# Swapping side chains in a nanobody against a DUF6935 protein

The target is a bacterial DUF6935 domain-containing protein: MPCNLAELQALPEAVLDSPFKTAALTVAVLCAYEKDPDACMEMLNFLKGPAEVSTYEKGFIKERLSGKFYKTFSFFEGATPENGYKPNTPYVIRVSENPYSFDEENWATLYVTSGGADHPRPIKLRKKPSAGQWFLNDIQCLADIRVPIAEDPWA

The starting nanobody, numbered sequentially rather than by an antibody scheme, is: DVQLVESGGGLVQPGGSLRLSCAYSGSGISLIKADWYRQAPGKERELVAGIRVDADTGADSTNYADSVKGRFTISRDSAKNTVYLQMNSLKPEDTAVYYCNAEFKYPGYSVVYWGQGTQVTVSS

Computed backbone of the complex, before any changes:
């Protein structure tokens, strides 16, 4: 998983020519938040292409991830509340479309599987047609992910 | 990117047979699993049959909805990049649009795609 922008840009997926690649990279990049929030934001700015992470979005990500870093690992195959969100190795992110993912031209809503959620979590992408690239638009995937069993006061 | 194309649907009399195909293409493709779903008018999309490829052995395992067990068979031909649904002893209640749904492995992630669907009509 990339720790900084240089590592991200060296990945084959960083060409961003598929919304599935951009969605998978979003999950991988969010994993950097705990140790280096500034590097995480720089990498997210790359995935947003023409846009940037706004002050509002930075606050949203901080609110969702501070003290809740298990959420990022929940998107890797094998991670569950019961095992403390320890993924299988090698790490695999499962990205899905549904029948409605591409209903609007140049837009996609894709879904990433979380072992802590009853339903796959959405990520919204936007195509820049002149470049053939898909950029991150919305990160909705961090909602509704159950706490690890060890941290659950009702367990 | 992978594209799933279903074919083989049509009109058939009760008791007849059809073989559906789901062809896929793309470089470096490793099929993990494939499912056939169907959706009748006014009903929700339901799982009909699934096939999973064991990553270690390459062996297939299959599963079926109770309503089709013994009549339908899911299989694949990796040389042709195709998943099949053999449908025998067809009944009017099998009338639906049939969809292929398949998952493919890439380095570090997997992707699930849907086909466009093929119509199956069982009518006298």
């Amino acid at each position: 998983m990339p720790c900084n922008l240089a590592e991200l840009q060296a990945l084959p997926e960083a060409v961003l020519d598929s919304p599935f690649k951009t969605a998978a990279l979003t999950v991988a990049v969010l994993c950097a938040y705990e140790k280096d929030p500034d590097a995480c934001m720089e990498m997210l700015n790359f995935l947003k292409g023409p846009a940037e992470v706004s002050t509002y979005e930075k606050g949203f990500i901080k609110e969702r991830l501070s003290g809740k870093f298990y959420k990022t690992f929940s998107f890797f195959e094998g991670a569950t509340p019961e095992n403390g969100y320890k993924p299988n190795t090698p790490y695999v992110i499962r990205v899905s479309e549904n029948p409605y993912s591409f209903d609007e031209e140049n837009w996609a809503t894709l879904y990433v599987t979380s072992g802590g959620a009853d339903h796959p979590r959405p990520i919204k992408l936007r195509k820049k047609p002149s470049a053939g690239q898909w950029f991150l638009n919305d990160i909705q995937c961090l909602a509704d992910i159950r706490v690890p069993i060890a941290e659950d006061p009702w367990a | 990117d992978v594209q799933l194309v279903e074919s083989g649907g049509g009109l058939v009399q009760p008791g007849g047979s059809l073989r559906l195909s789901c062809a896929y293409s793309g470089s470096g493709i490793s099929l993990i699993k494939a499912d056939w779903y169907r959706q009748a008018p006014g009903k929700e999309r339901e799982l009909v049959a699934g096939i999973r490829v064991d990553a270690d052995t390459g062996a297939d395992s299959t599963n079926y909805a109770d309503s089709v067990k013994g009549r339908f068979t899911i299989s694949r031909d990796s040389a042709k990049n195709t998943v099949y649904l053999q449908m025998n002893s067809l009944k009017p209640e099998d009338t639906a649009v049939y969809y292929c749904n398949a998952e493919f492995k890439y380095p570090g992630y997997s992707v699930v795609y849907w086909g466009q669907g093929t119509q199956v009509t069982v009518s006298s």

All structures and effects on binding are computed, not measured, and reflect how a structure prediction model judges the interface.

## Candidate 1: S110L

Following S110L, predicted binding to the target is greatly reduced. S110, in the binder's CDR3, forms backbone hydrogen bonds with I93 and V95 of a target strand, as neighbors in a β-sheet do. Leucine could in principle keep these bonds, yet the model cannot place the variant reliably, so its bulk may hinder the pairing. The starting nanobody remains the working design.

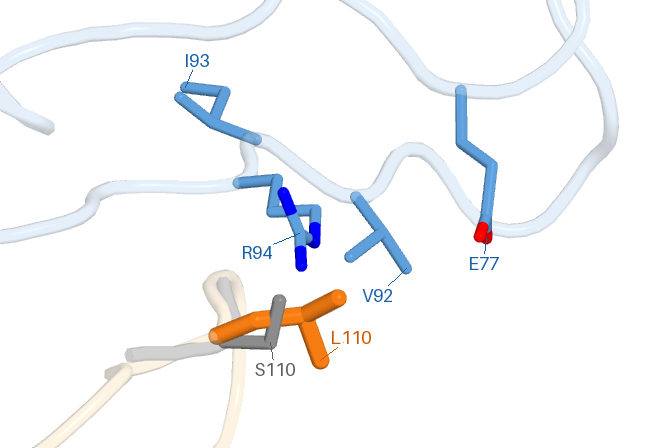
S110L laid onto the earlier pose near target V92, I93 and R94, with the old side chain gray, the new one orange and target residues blue. Only one of the repeated predictions is pictured each time, with dashes for its possible hydrogen bonds; only those that persist from model to model count as bonds in the text.

## Candidate 2: G108L + Y109L + S110D

In the G108L + Y109L + S110D variant, the predicted interaction is severely weakened. In the unchanged CDR3, G108 and S110 bond to the target strand's backbone, while Y109 lies against the target's E13, A24 and I93. The swaps remove that ring and add bulk and charge beside it. No dependable pose emerges, and no single swap can be blamed.

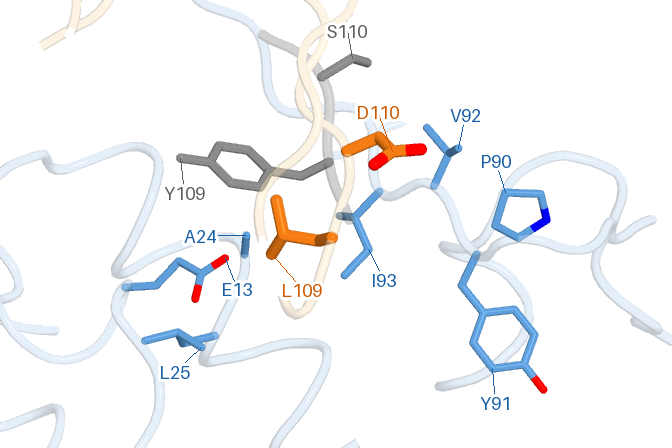
Y109L and S110D near target E13, A24, L25 and I93.

## Candidate 3: E103F + V112Y

Adding E103F + V112Y to the binder should make binding much weaker. In CDR3, E103 forms a salt bridge with the target's R94, and V112 rests against target R94 and S96 while pairing with the backbone of V95 and E97. Phenylalanine cannot supply the charge, and tyrosine may crowd the strand. With the variant's placement uncertain, either could be responsible.

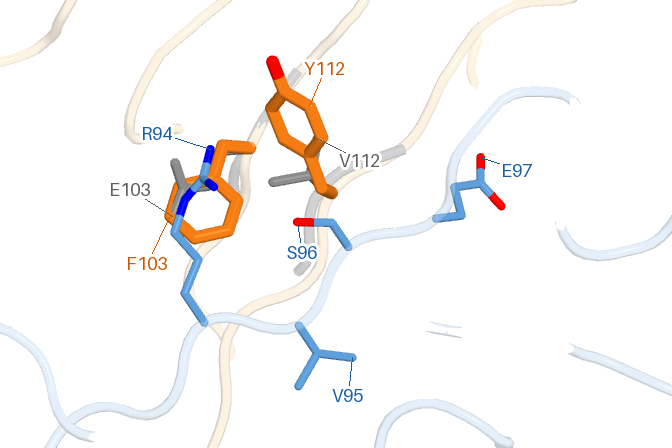
V112Y and E103F laid onto the earlier pose beside target R94 to E97.

## Candidate 4: Y109F

According to the prediction, the Y109F variant binds about as well as the working design. Without its hydroxyl, the ring keeps contact with target I93 but trades E13 and A24 for M1, A28 and Y91. The pose shifts, bringing the binder's Y106 against target A24 and its Q3 against F20. The new contacts appear only to offset the old ones, and the swap is not kept.

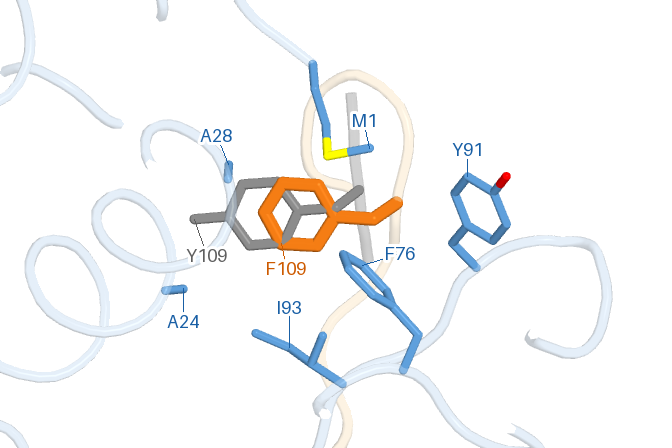
Y109F near target M1, A28, Y91 and I93, with the old binder laid onto the new pose.

## Candidate 5: S110L + V112I

Following S110L + V112I, computed binding falls sharply. Both positions normally hydrogen-bond to the backbone of the target strand, and the variant has no convincing pose. S110L has this effect alone, so the result shows only that isoleucine at 112 does not rescue it.

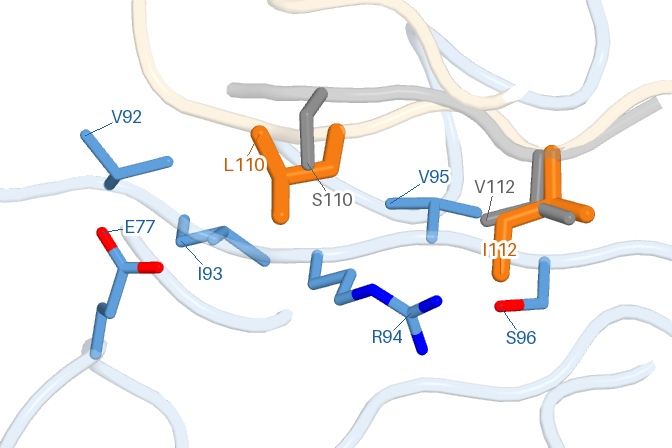
V112I and S110L laid onto the earlier pose along target V92 to S96.

## Candidate 6: G108F

In the G108F variant, the modelled interaction is strengthened. Glycine offers only a backbone hydrogen bond to target I93. Phenylalanine keeps it and adds side-chain contact with the target's M1, I93 and helical residues E13, A24 and L25. The ring probably fills a largely nonpolar space between helices and strand that glycine leaves open. This candidate becomes the working design.

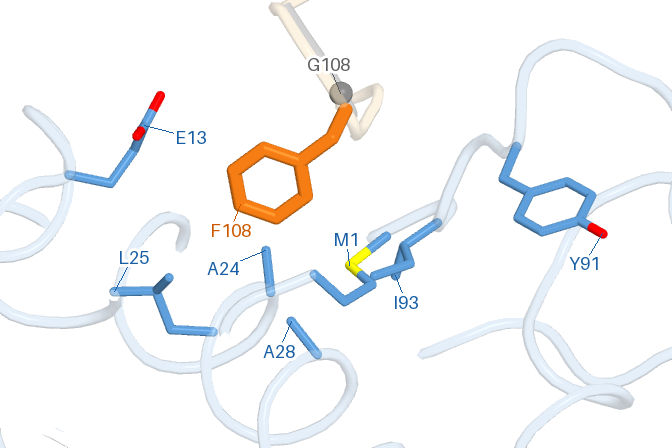
G108F among target M1, E13, A24, L25 and I93.

## Candidate 7: E103D + S110A + Y113E

Adding E103D + S110A + Y113E is expected to make binding far weaker. These CDR3 swaps shorten the acid that reaches target R94, remove a hydroxyl from the paired segment, and put a charge where Y113 meets the target's F20. A carboxylate is a poor partner for that nonpolar ring, but the model finds no trustworthy pose and the effects cannot be separated.

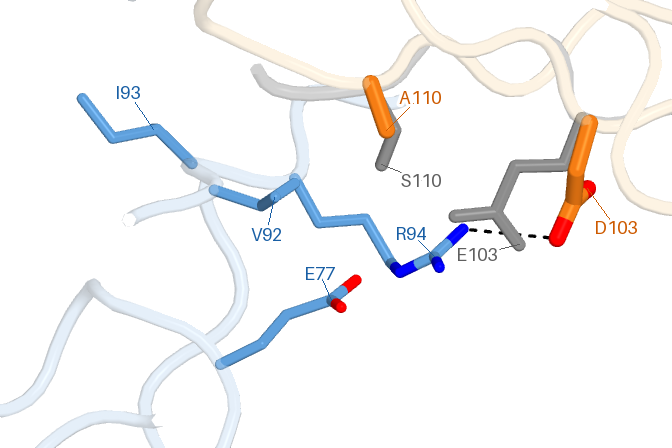
S110A and E103D near target E77, V92, I93 and R94.

## Candidate 8: Y113F

According to the prediction, the Y113F variant binds less well than the working design. Both rings lie against target F20, although the binder's framework residue D1 loses its own contact with F20. The tyrosine hydroxyl seems to matter, but the contacts do not show why. Tyrosine stays.

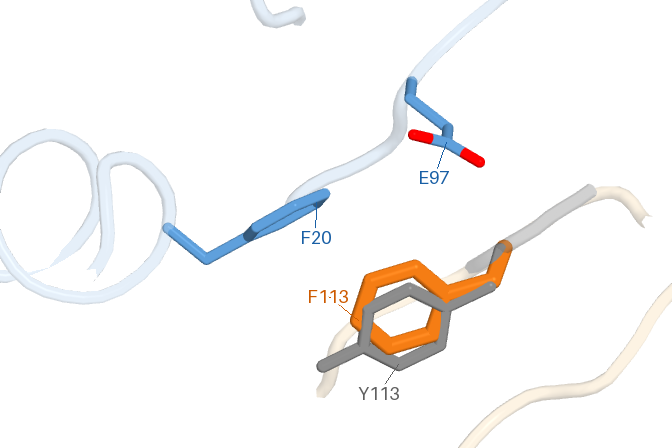
Y113F beside target F20 and E97.

## Candidate 9: E103P + F108L + Y109F

Following E103P + F108L + Y109F, predicted binding drops steeply, and the complex has no reliable geometry. Proline removes the salt bridge to target R94 and constrains the CDR3 backbone, while leucine replaces the ring lying against target A24 and L25. Y109F was neutral in the starting design, so suspicion falls on the other swaps without singling one out.

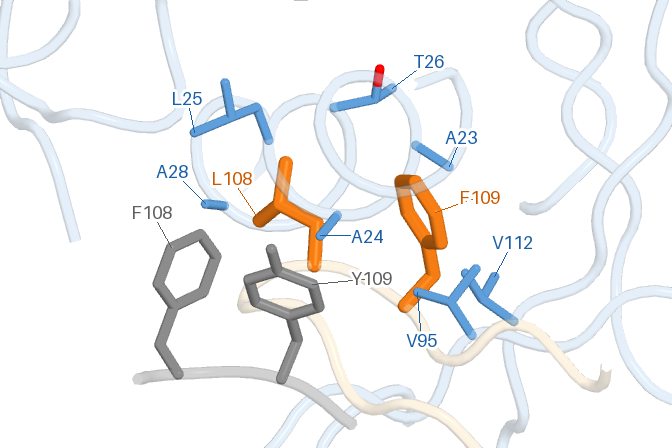
F108L and Y109F laid onto the earlier pose near target A24, L25, A28 and V95.

## Candidate 10: I32R + P107R

In the I32R + P107R variant, the predicted interaction is stronger. I32, in CDR1, has no lasting target contact, and P107, in CDR3, only grazes target E13. R32 now forms a salt bridge with E77 in a target loop, while R107 forms one with E13 and lies along P12. The binder's K105 also settles against target V92. Long, positive side chains plausibly suit these acidic sites, though the credit belongs to the pair. Both swaps enter the working design.

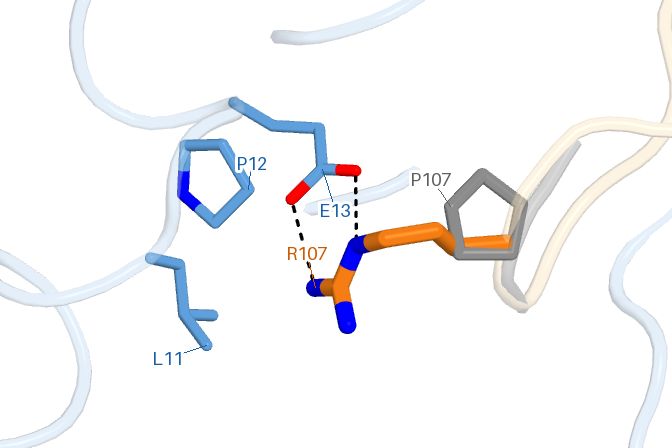
P107R beside target L11, P12 and E13.

## Candidate 11: F108L

Adding F108L to the binder should weaken binding greatly. Leucine retains the backbone bond to target I93 and still touches E13 and I93, but no longer reaches M1, A24 or L25. The binder's Y109 gains contact with target F20 and K21, while its K105 leaves V92. Hydrophobicity alone is apparently not enough here, and the broad, flat ring is kept.

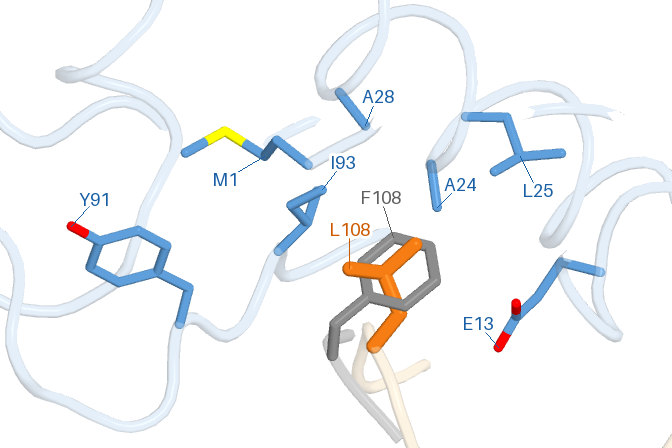
F108L among target M1, E13, A24, L25 and I93.

## Candidate 12: K33Q + E103D + Y109L

According to the prediction, the K33Q + E103D + Y109L variant binds worse than the working design. Q33, in CDR1, removes a positive charge near target R94 but makes no stable contact. D103 keeps the salt bridge to R94 without packing against it. L109 exchanges target E13 and I93 for K21 and V95, and the binder's F108 slips off A24. Looser packing may outweigh the relief of charge repulsion, although no swap is isolated.

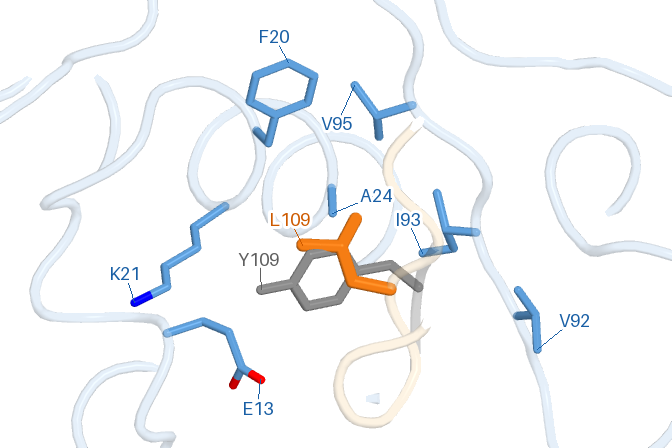
Y109L near target K21, A24, I93 and V95.

## Candidate 13: R107H + Y113F

Following R107H + Y113F, modelled binding is much reduced. Histidine, shorter and mostly uncharged, replaces the salt bridge to target E13 with a hydrogen bond and loses contact with P12. F113 touches target F20 and E97, while the binder's D1 again leaves F20. Y113F was unfavorable alone, so the lost charge pair may be only part of the cause.

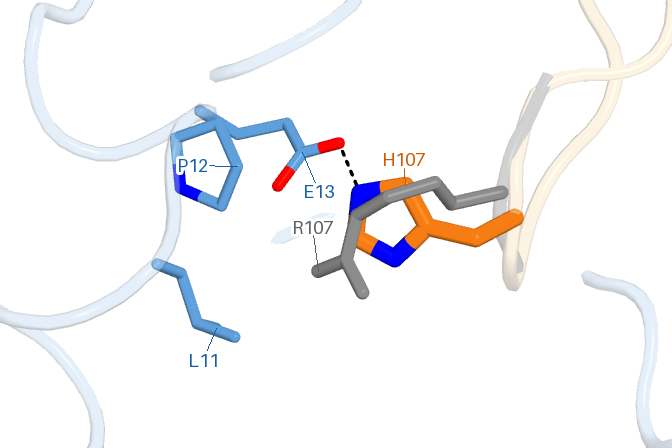
R107H beside target L11, P12 and E13.

## Candidate 14: I29F + V111G + V112K

In the I29F + V111G + V112K variant, the computed interaction is strengthened. CDR1 position 29 has no persistent target contact before or after. In CDR3, G111 gives up most of valine's contact with target F20, which the binder's Y109 now meets. K112 preserves the backbone bonds to target V95 and E97 and the contact with S96, but no longer packs against R94. The binder's framework W114 gains a hydrogen bond to the backbone of target E97.

Glycine may let the loop settle differently, but the contacts do not identify which swap helps. All three join the working design.

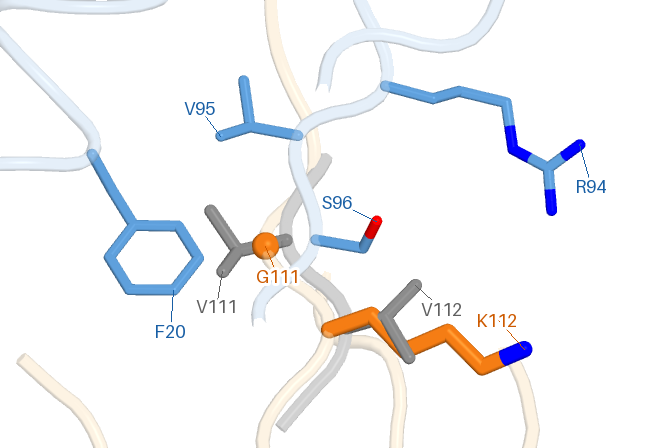
V112K and V111G beside target F20, R94, V95 and S96.

## Candidate 15: V53I + A55L + F104K

Adding V53I + A55L + F104K is predicted to make binding far weaker. Neither the CDR2 positions 53 and 55 nor CDR3 position 104 holds a target contact, before or after. Even so, the binder's K105 loses target V92 and its W114 loses P99. An indirect change in loop shape is possible, but the contacts leave so large an effect unexplained.

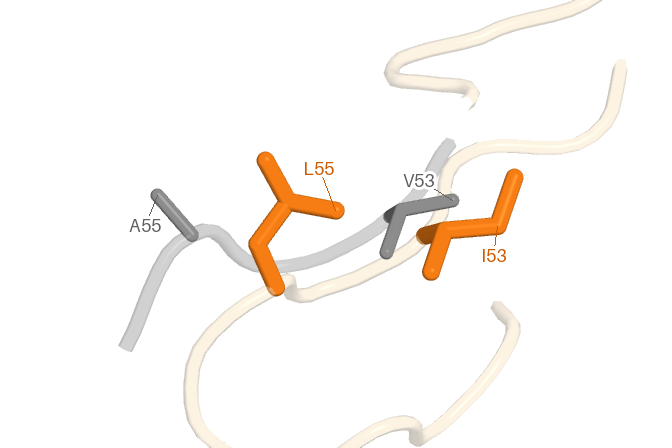
V53I and A55L, with no target residue close enough to be drawn.

## Candidate 16: R107I

According to the prediction, the R107I variant binds far worse than the working design. Isoleucine still touches target P12 but cannot form the salt bridge to E13. Farther along the chain, the binder's Y113 and W114 lose contacts with target E97 and P99. Together with the histidine result, this suggests that a long, positive side chain helps anchor the loop. Arginine stays.

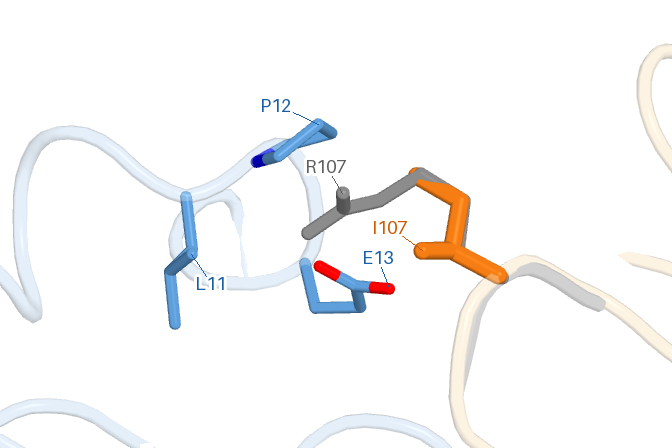
R107I beside target L11, P12 and E13.

## Candidate 17: K105W

Following K105W, predicted binding is reduced. Lysine and tryptophan both lie against target V92 from CDR3, so the larger ring finds no new partner. Losing a positive charge near the target's E77 might matter, but the contacts do not establish this. The swap is not kept.

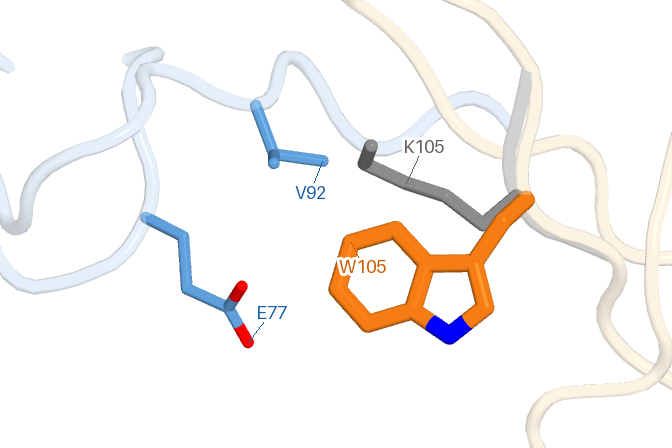
K105W near target E77 and V92.

## The final design

The best design overall is candidate 14, which carries I29F + I32R + P107R + G108F + V111G + V112K. It is predicted to bind far better than the starting nanobody, and its interface is modelled with confidence.

Its sequence is: DVQLVESGGGLVQPGGSLRLSCAYSGSGFSLRKADWYRQAPGKERELVAGIRVDADTGADSTNYADSVKGRFTISRDSAKNTVYLQMNSLKPEDTAVYYCNAEFKYRFYSGKYWGQGTQVTVSS

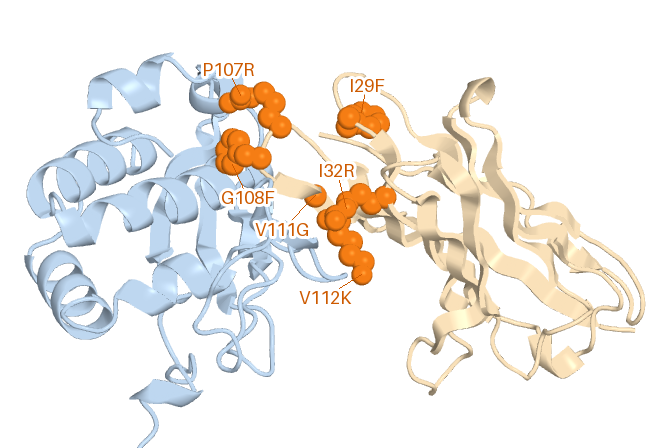
The final complex, with the target pale blue, the binder pale orange and side chains that differ from the start as orange spheres.

## What this target wants from a binder

The predictions favor a CDR3 that pairs with the target strand from I93 to E97 through the backbone of binder positions 108, 110 and 112, continued by framework W114. Serine is the safest choice at 110, since every candidate that replaces it loses a reliable pose, although only leucine is tested alone. Position 112 accepts lysine, at least alongside G111 and F29.

Beside the strand, the predictions favor aromatic side chains. Phenylalanine at 108 reaches the target's A24, L25 and I93 and outperforms both glycine and leucine. Y109 covers target F20, K21, A24 and I93, and phenylalanine is tolerated there in the starting design. At 113, against target F20, tyrosine is preferred to phenylalanine.

Complementary charges complete the predicted interface. The binder's R107 pairs with target E13 and has the clearest support, while R32 with target E77 and E103 with target R94 are tested only in combinations. The models argue against leucine at 108 or 110, loss of the charge at 107, tryptophan at 105, and assuming that loop residues without target contacts are free to change.